# Antibody Fv designs against a SecDF P1 head subdomain protein

The target is the SecDF P1 head subdomain domain-containing protein of Azorhizobium oxalatiphilum.

Target sequence: MILPGLLCALTLMTAPARADTVSLAAAKAVALKDPYSGRPAVTVQLTAESRHDLAALTQAHVGGQVEVRVRGRVLVTLAVRDPITSGTFSVAGLSPEEAETLAAELGAGALIEVKTLPPGH

Starting heavy (HC) and light (LC) chains, each numbered sequentially: VH: QVQLVQSGAEVKKPGASVKLSCKASGYTFDDDIIHWVRQAPGQSLEWLGWIDLEDDDTQYSQKFQDRVTITRDTSARTSYMELSSLRSGDTAVYFCARDDYFTPGPALAYWGKGTLVTVSS VL: DIQMTQSPDSLAVSLGERATINCKSSQSLYNEKIELNYLAWYQQKPGQPPKVLIYWGSLRASGVPDRFSASGSGTDFTLTISSLQAADVAVYYCHQAFSKRPTFGQGTKVEIK

Predicted complex (target, then binder):
């Protein structure tokens, strides 16, 4: 992995505009209902490595937004206020069937893609 | 940024009612539950109830259920809390608060500044 | 409703020393499916609303210094400040979200000795 800027004097072909993306593995994903309202949610606990990757990504992008996807489907877009270091989060706004499907997909090894977006005003 | 903006301080006589407001702004998520929590001077936090801003679902503290009514105006993204039959023991700061569904969810991550209600003769 | 009982009600600790706060719930807050407890810890300084320190009984919130740690499961929970600083003078609350009627402990006031 050579720095793009070093050698690209000979190969400068396109403007760089790519958002950063990381792939995260769940150690556990469980469909349950929110204790407060009884609404379906999926509680996700990341592997230790993925927790570190998410923390690093969000640390670098405080003030921006991240888009969270599983199998190409956007689950949520969030503003990053602080680095996300816990490695545990919940996905709400799902039907009971969607929550069971998402938990099963993550349990079967589907990756959670997190894509950064530029800071908004 | 997420903000919960609360109405101004109130001074009331025993036997009166008070209606407080809490306006949610600065975020794009619509499925929010607003909690109401009070704190008398030098005393513990007391949970009063919650309301779902989208479907008017509510839950009340058993202690307060016969005197507290929590309502909403969804178009204004505002919750109201009305406490009736006021007595001197109801002198407190009244907070509104909400969950953060991304970082693990079941904690009150955002709080208003609070509204002081003073009940005196 | 689930009752939350903290101990002590207040404590005074010398700067740099360990502060330990206990919280007991009247029933288990543990969910076996997710292997997590529905318990949070909050810090409240005078004239301010509470601030979340700990989620799920053990996970530090973003931006919380690592001198704060928490442990426990089921009905018994502990918040520890490993080396008390002046900025840590506050009231600390435990809070359960296991039921649809969440409740707080009565609070523990931490002061410098």
């Amino acid at each position: 992995m050579i720095l793009p800027g070093l050698l690209c004097a000979l190969t400068l072909m396109t403007a760089p505009a790519r958002a950063d993306t990381v792939s995260l593995a769940a150690a556990k994903a469980v469909a349950l209902k929110d204790p407060y309202s009884g609404r379906p949610a999926v509680t996700v606990q990341l592997t230790a490595e993925s927790r570190h990757d998410l923390a690093a990504l969000t640390q670098a992008h405080v003030g921006g937004q991240v888009e969270v996807r599983v199998r190409g489907r956007v689950l949520v877009t969030l503003a990053v206020r602080d680095p996300i270091t816990s490695g545990t989060f919940s996905v709400a706004g799902l039907s009971p069937e969607e929550a069971e499907t998402l938990a099963a997909e993550l349990g079967a090894g589907a990756l959670i893609e997190v894509k950064t977006l530029p800071p908004g005003h | 940024q997420v903000q919960l903006v609360q109405s101004g301080a109130e001074v009331k006589k025993p036997g009166a009612s008070v209606k407080l407001s809490c306006k949610a702004s600065g975020y794009t998520f619509d499925d929010d539950i607003i909690h109401w929590v009070r704190q008398a001077p030098g005393q513990s936090l007391e949970w009063l109830g919650w309301i779902d801003l989208e479907d008017d679902d509510t839950q009340y503290s058993q202690k307060f259920q016969d005197r507290v009514t929590i309502t909403r105006d969804t178009s204004a993204r505002t919750s109201y809390m009305e406490l009736s039959s006021l007595r001197s023991g109801d002198t407190a700061v009244y907070f509104c608060a909400r969950d953060d569904y991304f970082t693990p969810g079941p904690a009150l991550a955002y709080w208003g500044k609070g509204t002081l209600v003073t009940v005196s003769s | 409703d689930i009752q939350m009982t903290q101990s002590p009600d207040s404590l005074a600790v010398s700067l740099g020393e360990r502060a330990t706060i206990n919280c007991k719930s009247s029933q288990s807050l543990y969910n076996e499916k997710i292997e997590l407890n529905y318990l949070a810890w909050y810090q409240q300084k005078p004239g301010q609303p509470p601030k979340v320190l700990i989620y799920w009984g053990s996970l530090r919130a973003s931006g919380v210094p690592d001198r704060f740690s928490a442990s426990g499961s089921g009905t018994d929970f502990t918040l520890t400040i490993s080396s008390l600083q002046a900025a840590d003078v506050a009231v600390y609350y435990c809070h359960q979200a296991f039921s649809k009627r969440p409740t707080f402990g009565q609070g523990t006031k931490v002061e410098i000795k």

All structures and effects here are computed predictions, and none has been confirmed by experiment.

## The hydrophobic patch and the Tyr36 loop

The first design has tyrosine in place of HC Phe102, which packs against target Leu78 and Phe89, and leucine in place of LC Lys100, which grazes target Pro35 and Tyr36. The predicted result is a large impairment of binding. Tyr102 meets target Val76 and Leu78 but loses Phe89, while Leu100 rests on Tyr36. A hydroxyl may suit this hydrophobic patch poorly, though either mutation could be responsible.

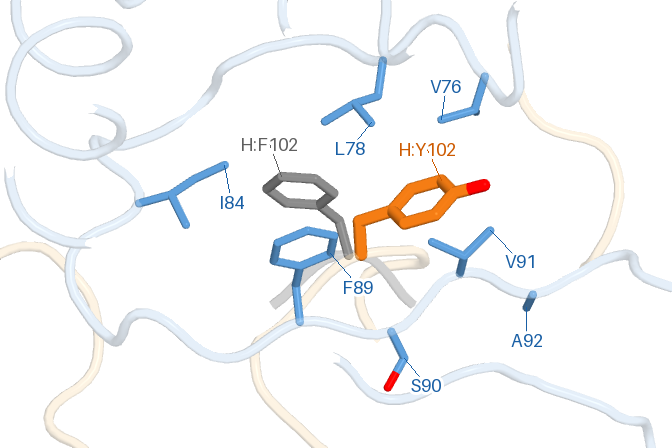
Tyrosine in place of HC Phe102 near target Val76, Leu78 and Phe89, with the old side chain gray, the new one orange and the target blue. Here and below, any dashes link polar atoms that lie close in one sampled model; a bond that most other predictions lack is treated as absent in the text.

LC Tyr38 lies against target Pro35, and LC Pro102 against target Tyr36. Introducing tryptophan and glutamine, respectively, sharply lowers predicted affinity. Trp38 only brushes target Lys33 and Asp34, Gln102 has no stable contact, and HC His35 loses Tyr36. The pair probably spoils the fit around this loop.

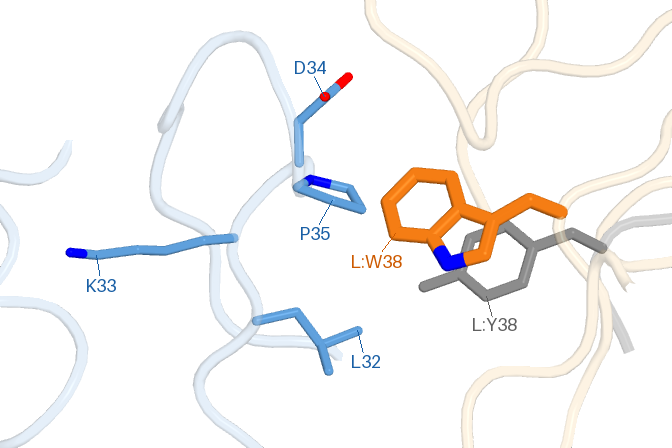
Tryptophan in place of LC Tyr38, beside target Lys33, Asp34 and Pro35.

HC Asp31 grazes target Arg39 and Gly93, HC Tyr101 packs against target Val76, and HC Ala107 grazes target Tyr36. If we introduce tyrosine, tryptophan and threonine, respectively, we see steady binding in the prediction. Tyr31 settles against Arg39, Trp101 only skims target Ser90, and Thr107 makes no lasting contact. Gains and losses may cancel.

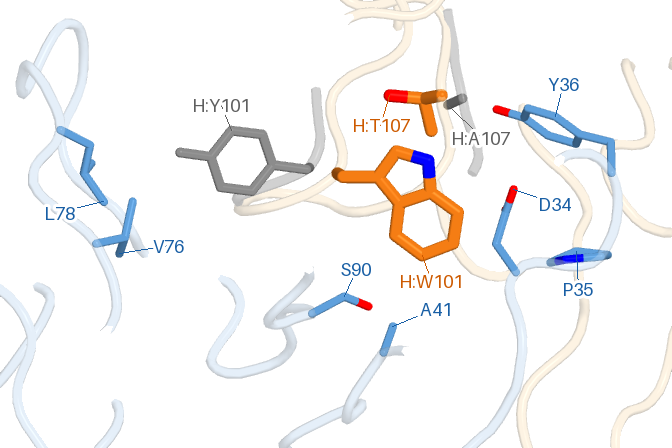
Tryptophan in place of HC Tyr101 and threonine in place of HC Ala107, with target Tyr36, Val76 and Ser90.

HC Ile33 touches target Ser37, and LC Pro102 touches target Tyr36. If phenylalanine and threonine, respectively, are introduced, binding is expected to stay about the same. Phe33 reaches target Arg39 as well as Ser37. Thr102 keeps the Tyr36 contact that glutamine lost, perhaps because it is compact like proline.

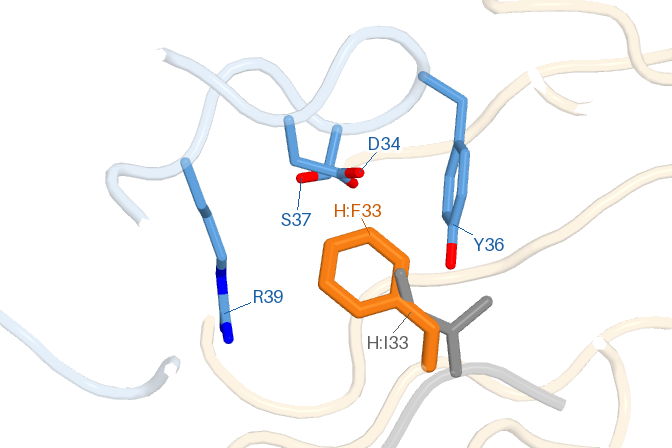
Phenylalanine in place of HC Ile33, near target Ser37 and Arg39.

## Around the Thr88 strand and the LC loops

The starting design, still the best so far, is changed by asparagine in place of HC Asp30, which has no stable target contact, and serine in place of HC Thr103, which grazes target Thr88. What follows is a predicted enhancement of binding, and both mutations are carried forward. Asn30 stays clear of the target, and HC Tyr110 loses target Arg81, but Ser103 forms a backbone-to-backbone hydrogen bond with target Ser90. The smaller side chain may let the loop approach that strand, although its effect is not isolated.

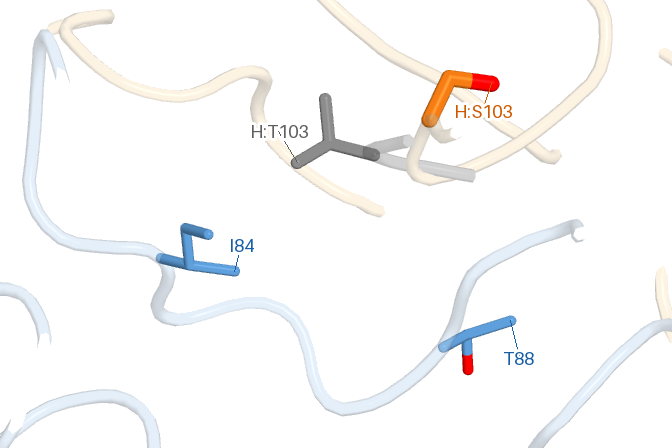
Serine in place of HC Thr103, near target Ile84 and Thr88.

LC Ser62 touches target Asp82 and hydrogen-bonds to the backbone of target Pro83. LC Ala97 packs against target Tyr36, and LC Lys100 grazes target Pro35 and Tyr36. Introducing isoleucine at 62 and tryptophan at both 97 and 100 greatly lowers predicted affinity. No reliable pose emerges, so the new contacts are unknown. Crowding at Tyr36 and loss of the serine hydroxyl are both plausible causes.

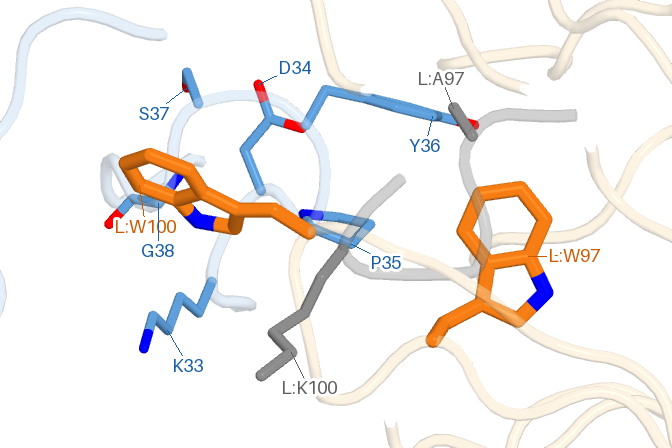
Tryptophan in place of both LC Ala97 and LC Lys100, around target Pro35, Tyr36 and Ser37.

HC Asp57 and LC Asn31 have no stable target contact, while LC Leu59 lies against target Thr88. If we introduce glutamate, tyrosine and aspartate, respectively, we see tighter modelled binding, and all three join the best design so far. Glu57 brushes target Ser37, Asp59 only skims Thr88, and Tyr31 packs against target Leu32. Covering that leucine with a ring is a likely benefit, but the credit cannot be divided.

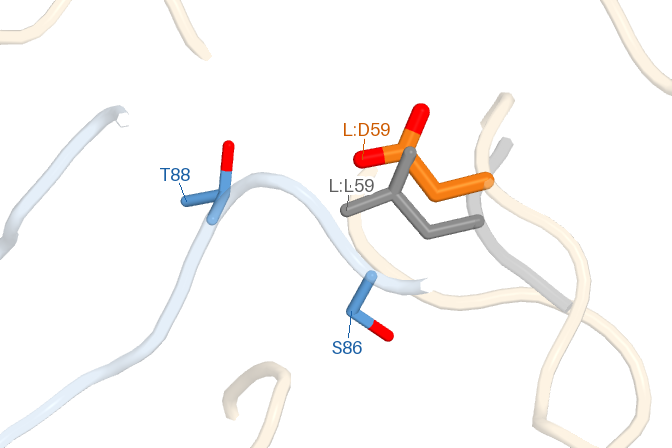
Aspartate in place of LC Leu59, beside target Ser86 and Thr88.

## The CDR3 loops and their neighbors

HC Ile33 now contacts target Tyr36 and Arg39. HC Tyr101 contacts target Val76 and Ala92, sharing a backbone hydrogen bond with the latter. If phenylalanine is introduced at 33 and isoleucine at 101, binding is predicted to weaken. Phe33 trades Tyr36 for target Ser37, and Ile101 keeps Ala92 but loses Val76. Phe33 was tolerated earlier in different company, so the cause is uncertain.

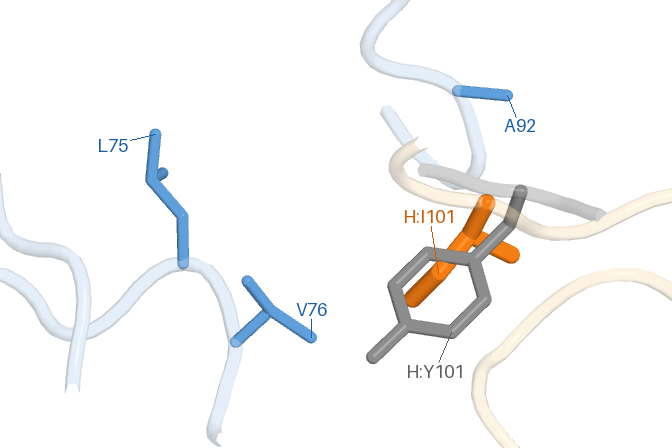
Isoleucine in place of HC Tyr101, near target Leu75, Val76 and Ala92.

The next design has lysine in place of HC Phe102, which sits against target Val76, Leu78, Phe89 and Val91. It also has glutamine in place of LC Glu35, the salt-bridge partner of target Lys28, and phenylalanine in place of LC Tyr38, which lies on target Pro35. The computed result is severely impaired binding, with no dependable pose. A charge in the hydrophobic patch is probably costly, and losing the salt bridge or the tyrosine hydroxyl may add to it.

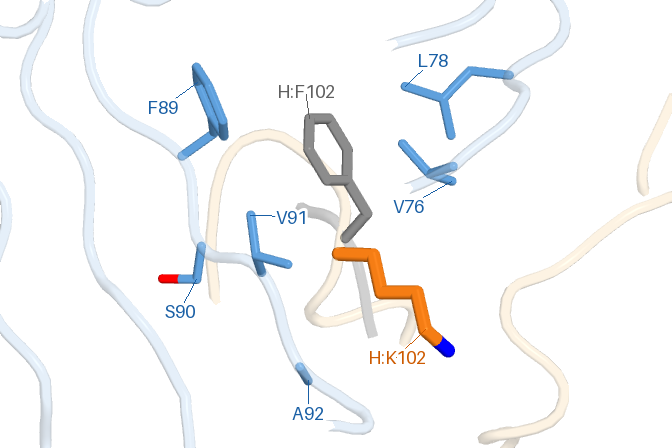
Lysine in place of HC Phe102, among target Val76, Leu78, Phe89 and Val91.

LC Leu36 grazes target Thr43, Gln45 and Thr88, and LC Ala97 now only grazes target Pro35 and Tyr36. Introducing serine and phenylalanine, respectively, lowers predicted affinity. Ser36 retains just a light touch on Gln45, while Phe97 packs against Tyr36. The ring may be too bulky there, or the leucine may matter more than its faint contacts suggest.

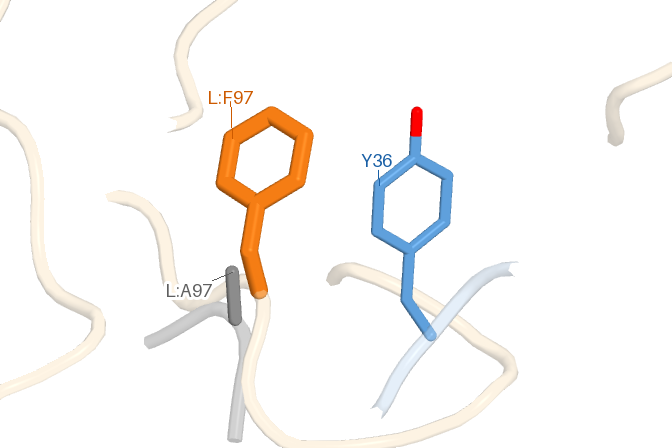
Phenylalanine in place of LC Ala97, beside target Tyr36.

If we introduce serine in place of HC Tyr101, which contacts target Val76 and Ala92, and glycine in place of LC Ala97, at the edge of target Pro35 and Tyr36, we see steady predicted binding. Gly97 keeps those light contacts. Ser101 loses Val76 but holds Ala92, backbone hydrogen bond included. The ring thus seems dispensable here, and losing Val76 does not by itself explain the result with isoleucine.

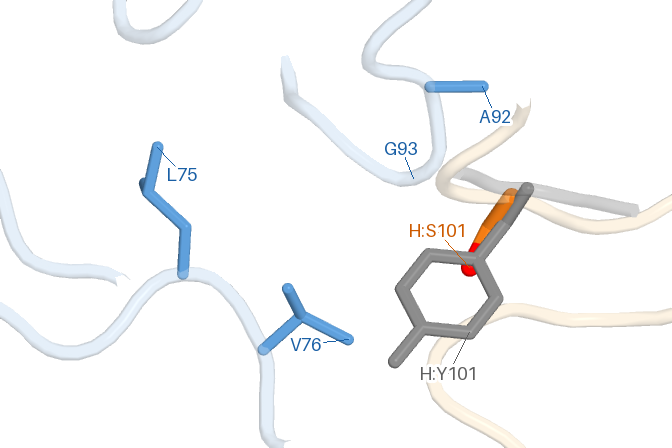
Serine in place of HC Tyr101, near target Val76, Ala92 and Gly93.

If arginine is introduced in place of LC Lys100, which skims target Pro35 and Tyr36, binding is expected to stay about the same. Arg100 hydrogen-bonds to the Tyr36 backbone, and HC Asp31 gains target Gly93. The new bond may merely replace one with water.

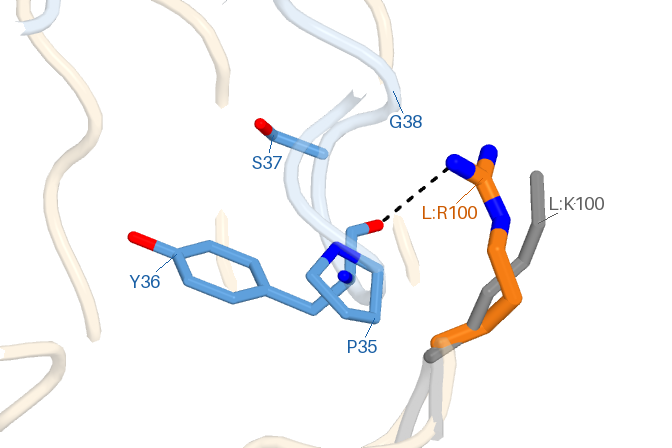
Arginine in place of LC Lys100, beside target Pro35, Tyr36 and Ser37.

LC Asp59 grazes target Thr88, LC Phe98 packs against target Pro35, and LC Ser99 brushes target Pro35 and Tyr36. The binder is changed by glutamate, threonine and glycine, respectively. What follows is a large predicted loss of binding, despite new salt bridges from Glu59 to target Arg51 and from HC Asp55 to target Arg39. Gly99 keeps its light contacts, but Thr98 barely reaches Pro35. HC Ile33 loses Tyr36 and Arg39, and HC His35 loses its hydrogen bond to Tyr36, suggesting a looser hold on that loop.

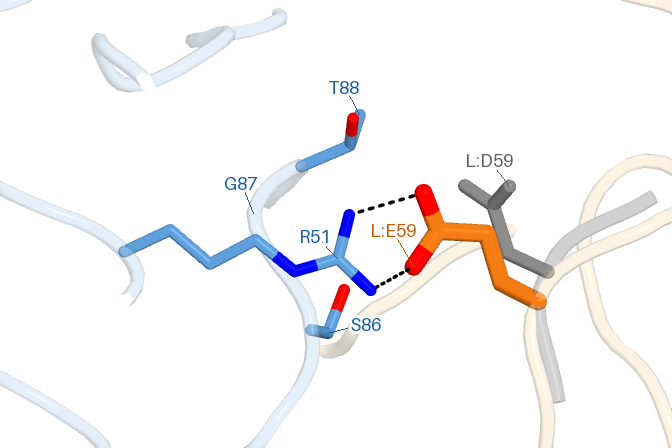
Glutamate in place of LC Asp59, with target Arg51, Ser86 and Thr88.

HC Phe102 covers target Val76, Leu78, Phe89 and Val91. LC Ile34 contacts target Val30, Leu32 and Thr43, with a backbone hydrogen bond to Gln45, and LC Ala97 grazes target Pro35 and Tyr36. Introducing valine at 102 and leucine at both 34 and 97 keeps predicted affinity about level. Val102 retains Val76 and Val91, Leu34 preserves the isoleucine's contacts, and Leu97 packs against Tyr36. Nonpolar character may matter more than a ring at 102, though the other mutations could be compensating.

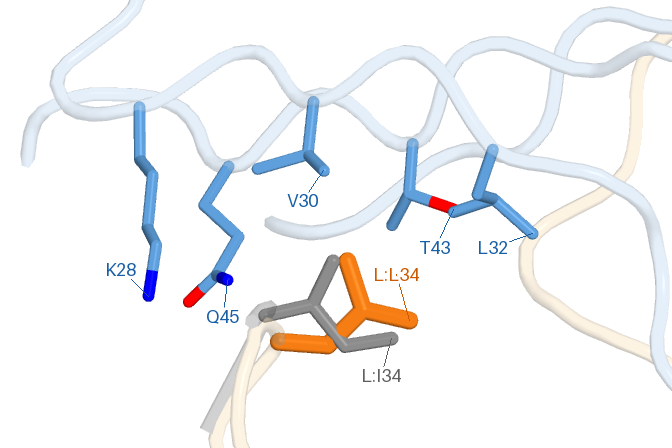
Leucine in place of LC Ile34, with target Val30, Leu32, Thr43 and Gln45.

## The HC loops near Arg39 and Asp82

If we introduce serine in place of HC Phe29, which has no stable target contact, we see steady modelled binding. Ser29 also stays clear. HC Asp31 gains target Arg39 and Gly93, while HC His35 loses its hydrogen bond to target Tyr36, and these shifts may offset each other.

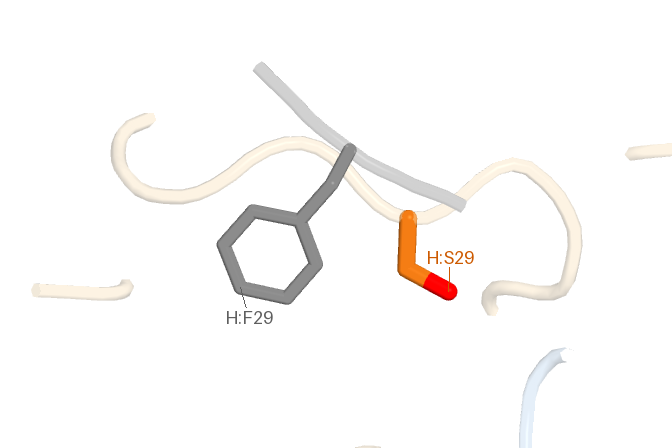
Serine in place of HC Phe29, with the old binder laid onto the new pose and no target residue close enough to draw.

If glutamate is introduced in place of HC Asp52, which forms a salt bridge with target Arg39, binding is predicted to stay about the same. Glu52 only brushes the arginine, so this particular bridge appears to contribute little.

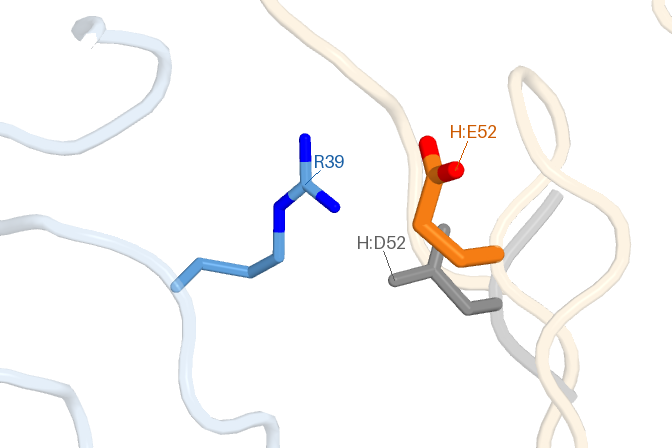
Glutamate in place of HC Asp52, beside target Arg39.

The binder is changed by lysine in place of HC Pro104, which lies against target Ser86. What follows is a predicted enhancement of binding, and the mutation is kept. Lys104 forms a salt bridge with target Asp82, and the loop rearranges. HC Tyr101 leaves target Val76 to pack against and hydrogen-bond with target Asp34, and the backbone bonds from HC Tyr101 to target Ala92 and HC Ser103 to target Ser90 disappear. HC Asp100 comes close to Asp82, a repulsion the lysine may soften. Both the charge and the release of proline's backbone constraint could contribute.

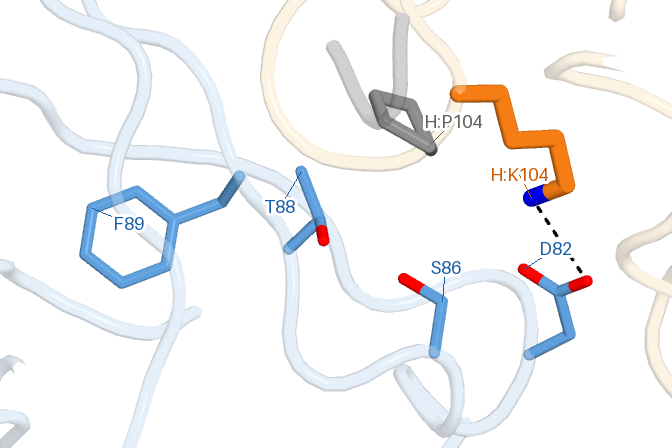
Lysine in place of HC Pro104, with target Asp82, Ser86, Thr88 and Phe89.

## What the target favors

The best design overall carries HC Asn30, Glu57, Ser103 and Lys104 with LC Tyr31 and Asp59. Its interface is modelled with confidence, and it is predicted to bind far better than the starting design.

Final sequence: VH: QVQLVQSGAEVKKPGASVKLSCKASGYTFNDDIIHWVRQAPGQSLEWLGWIDLEDDETQYSQKFQDRVTITRDTSARTSYMELSSLRSGDTAVYFCARDDYFSKGPALAYWGKGTLVTVSS VL: DIQMTQSPDSLAVSLGERATINCKSSQSLYYEKIELNYLAWYQQKPGQPPKVLIYWGSDRASGVPDRFSASGSGTDFTLTISSLQAADVAVYYCHQAFSKRPTFGQGTKVEIK

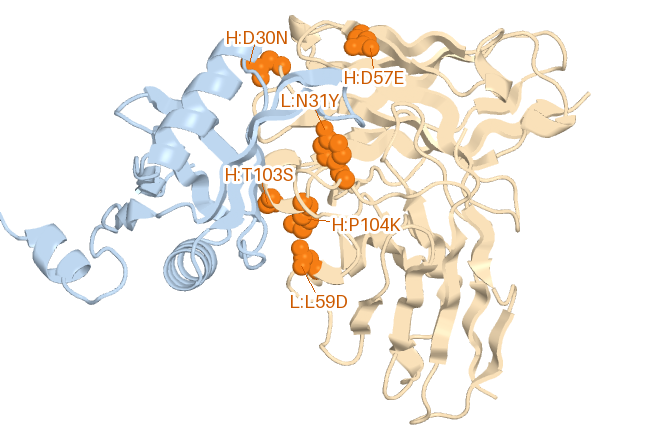
The whole final complex, with the target pale blue, the binder pale orange and side chains that differ from the start as orange spheres.

The predictions favor a nonpolar side chain at HC 102. In the final model, Phe102 contacts target Val68, Val76, Leu78, Ile84, Phe89 and Val91, and its backbone pairs with target Ser90. Beside it, the favored residues are a small serine at HC 103 and a lysine at HC 104 facing target Asp82.

They also favor a close fit around target Pro35 and Tyr36. LC Tyr38 and Phe98 provide rings against the proline, HC His35 and Asp99 hydrogen-bond to the tyrosine, and a compact residue at LC 102 packs against it. Nearby, the target's Val30 and Leu32 suit an aliphatic residue at LC 34, with tyrosine at LC 31 adding cover on Leu32. LC Glu35 pairs with target Lys28, and HC Asp52 and Glu54 with target Arg39, although the Asp52 bridge seems expendable.

The predictions argue against tyrosine or lysine at HC 102, large aromatics at LC 97, and replacing LC Tyr38 or Phe98, though each was tried only alongside other mutations. Added hydrogen bonds or salt bridges do not reliably improve predicted binding, especially when the hold on the Tyr36 loop loosens.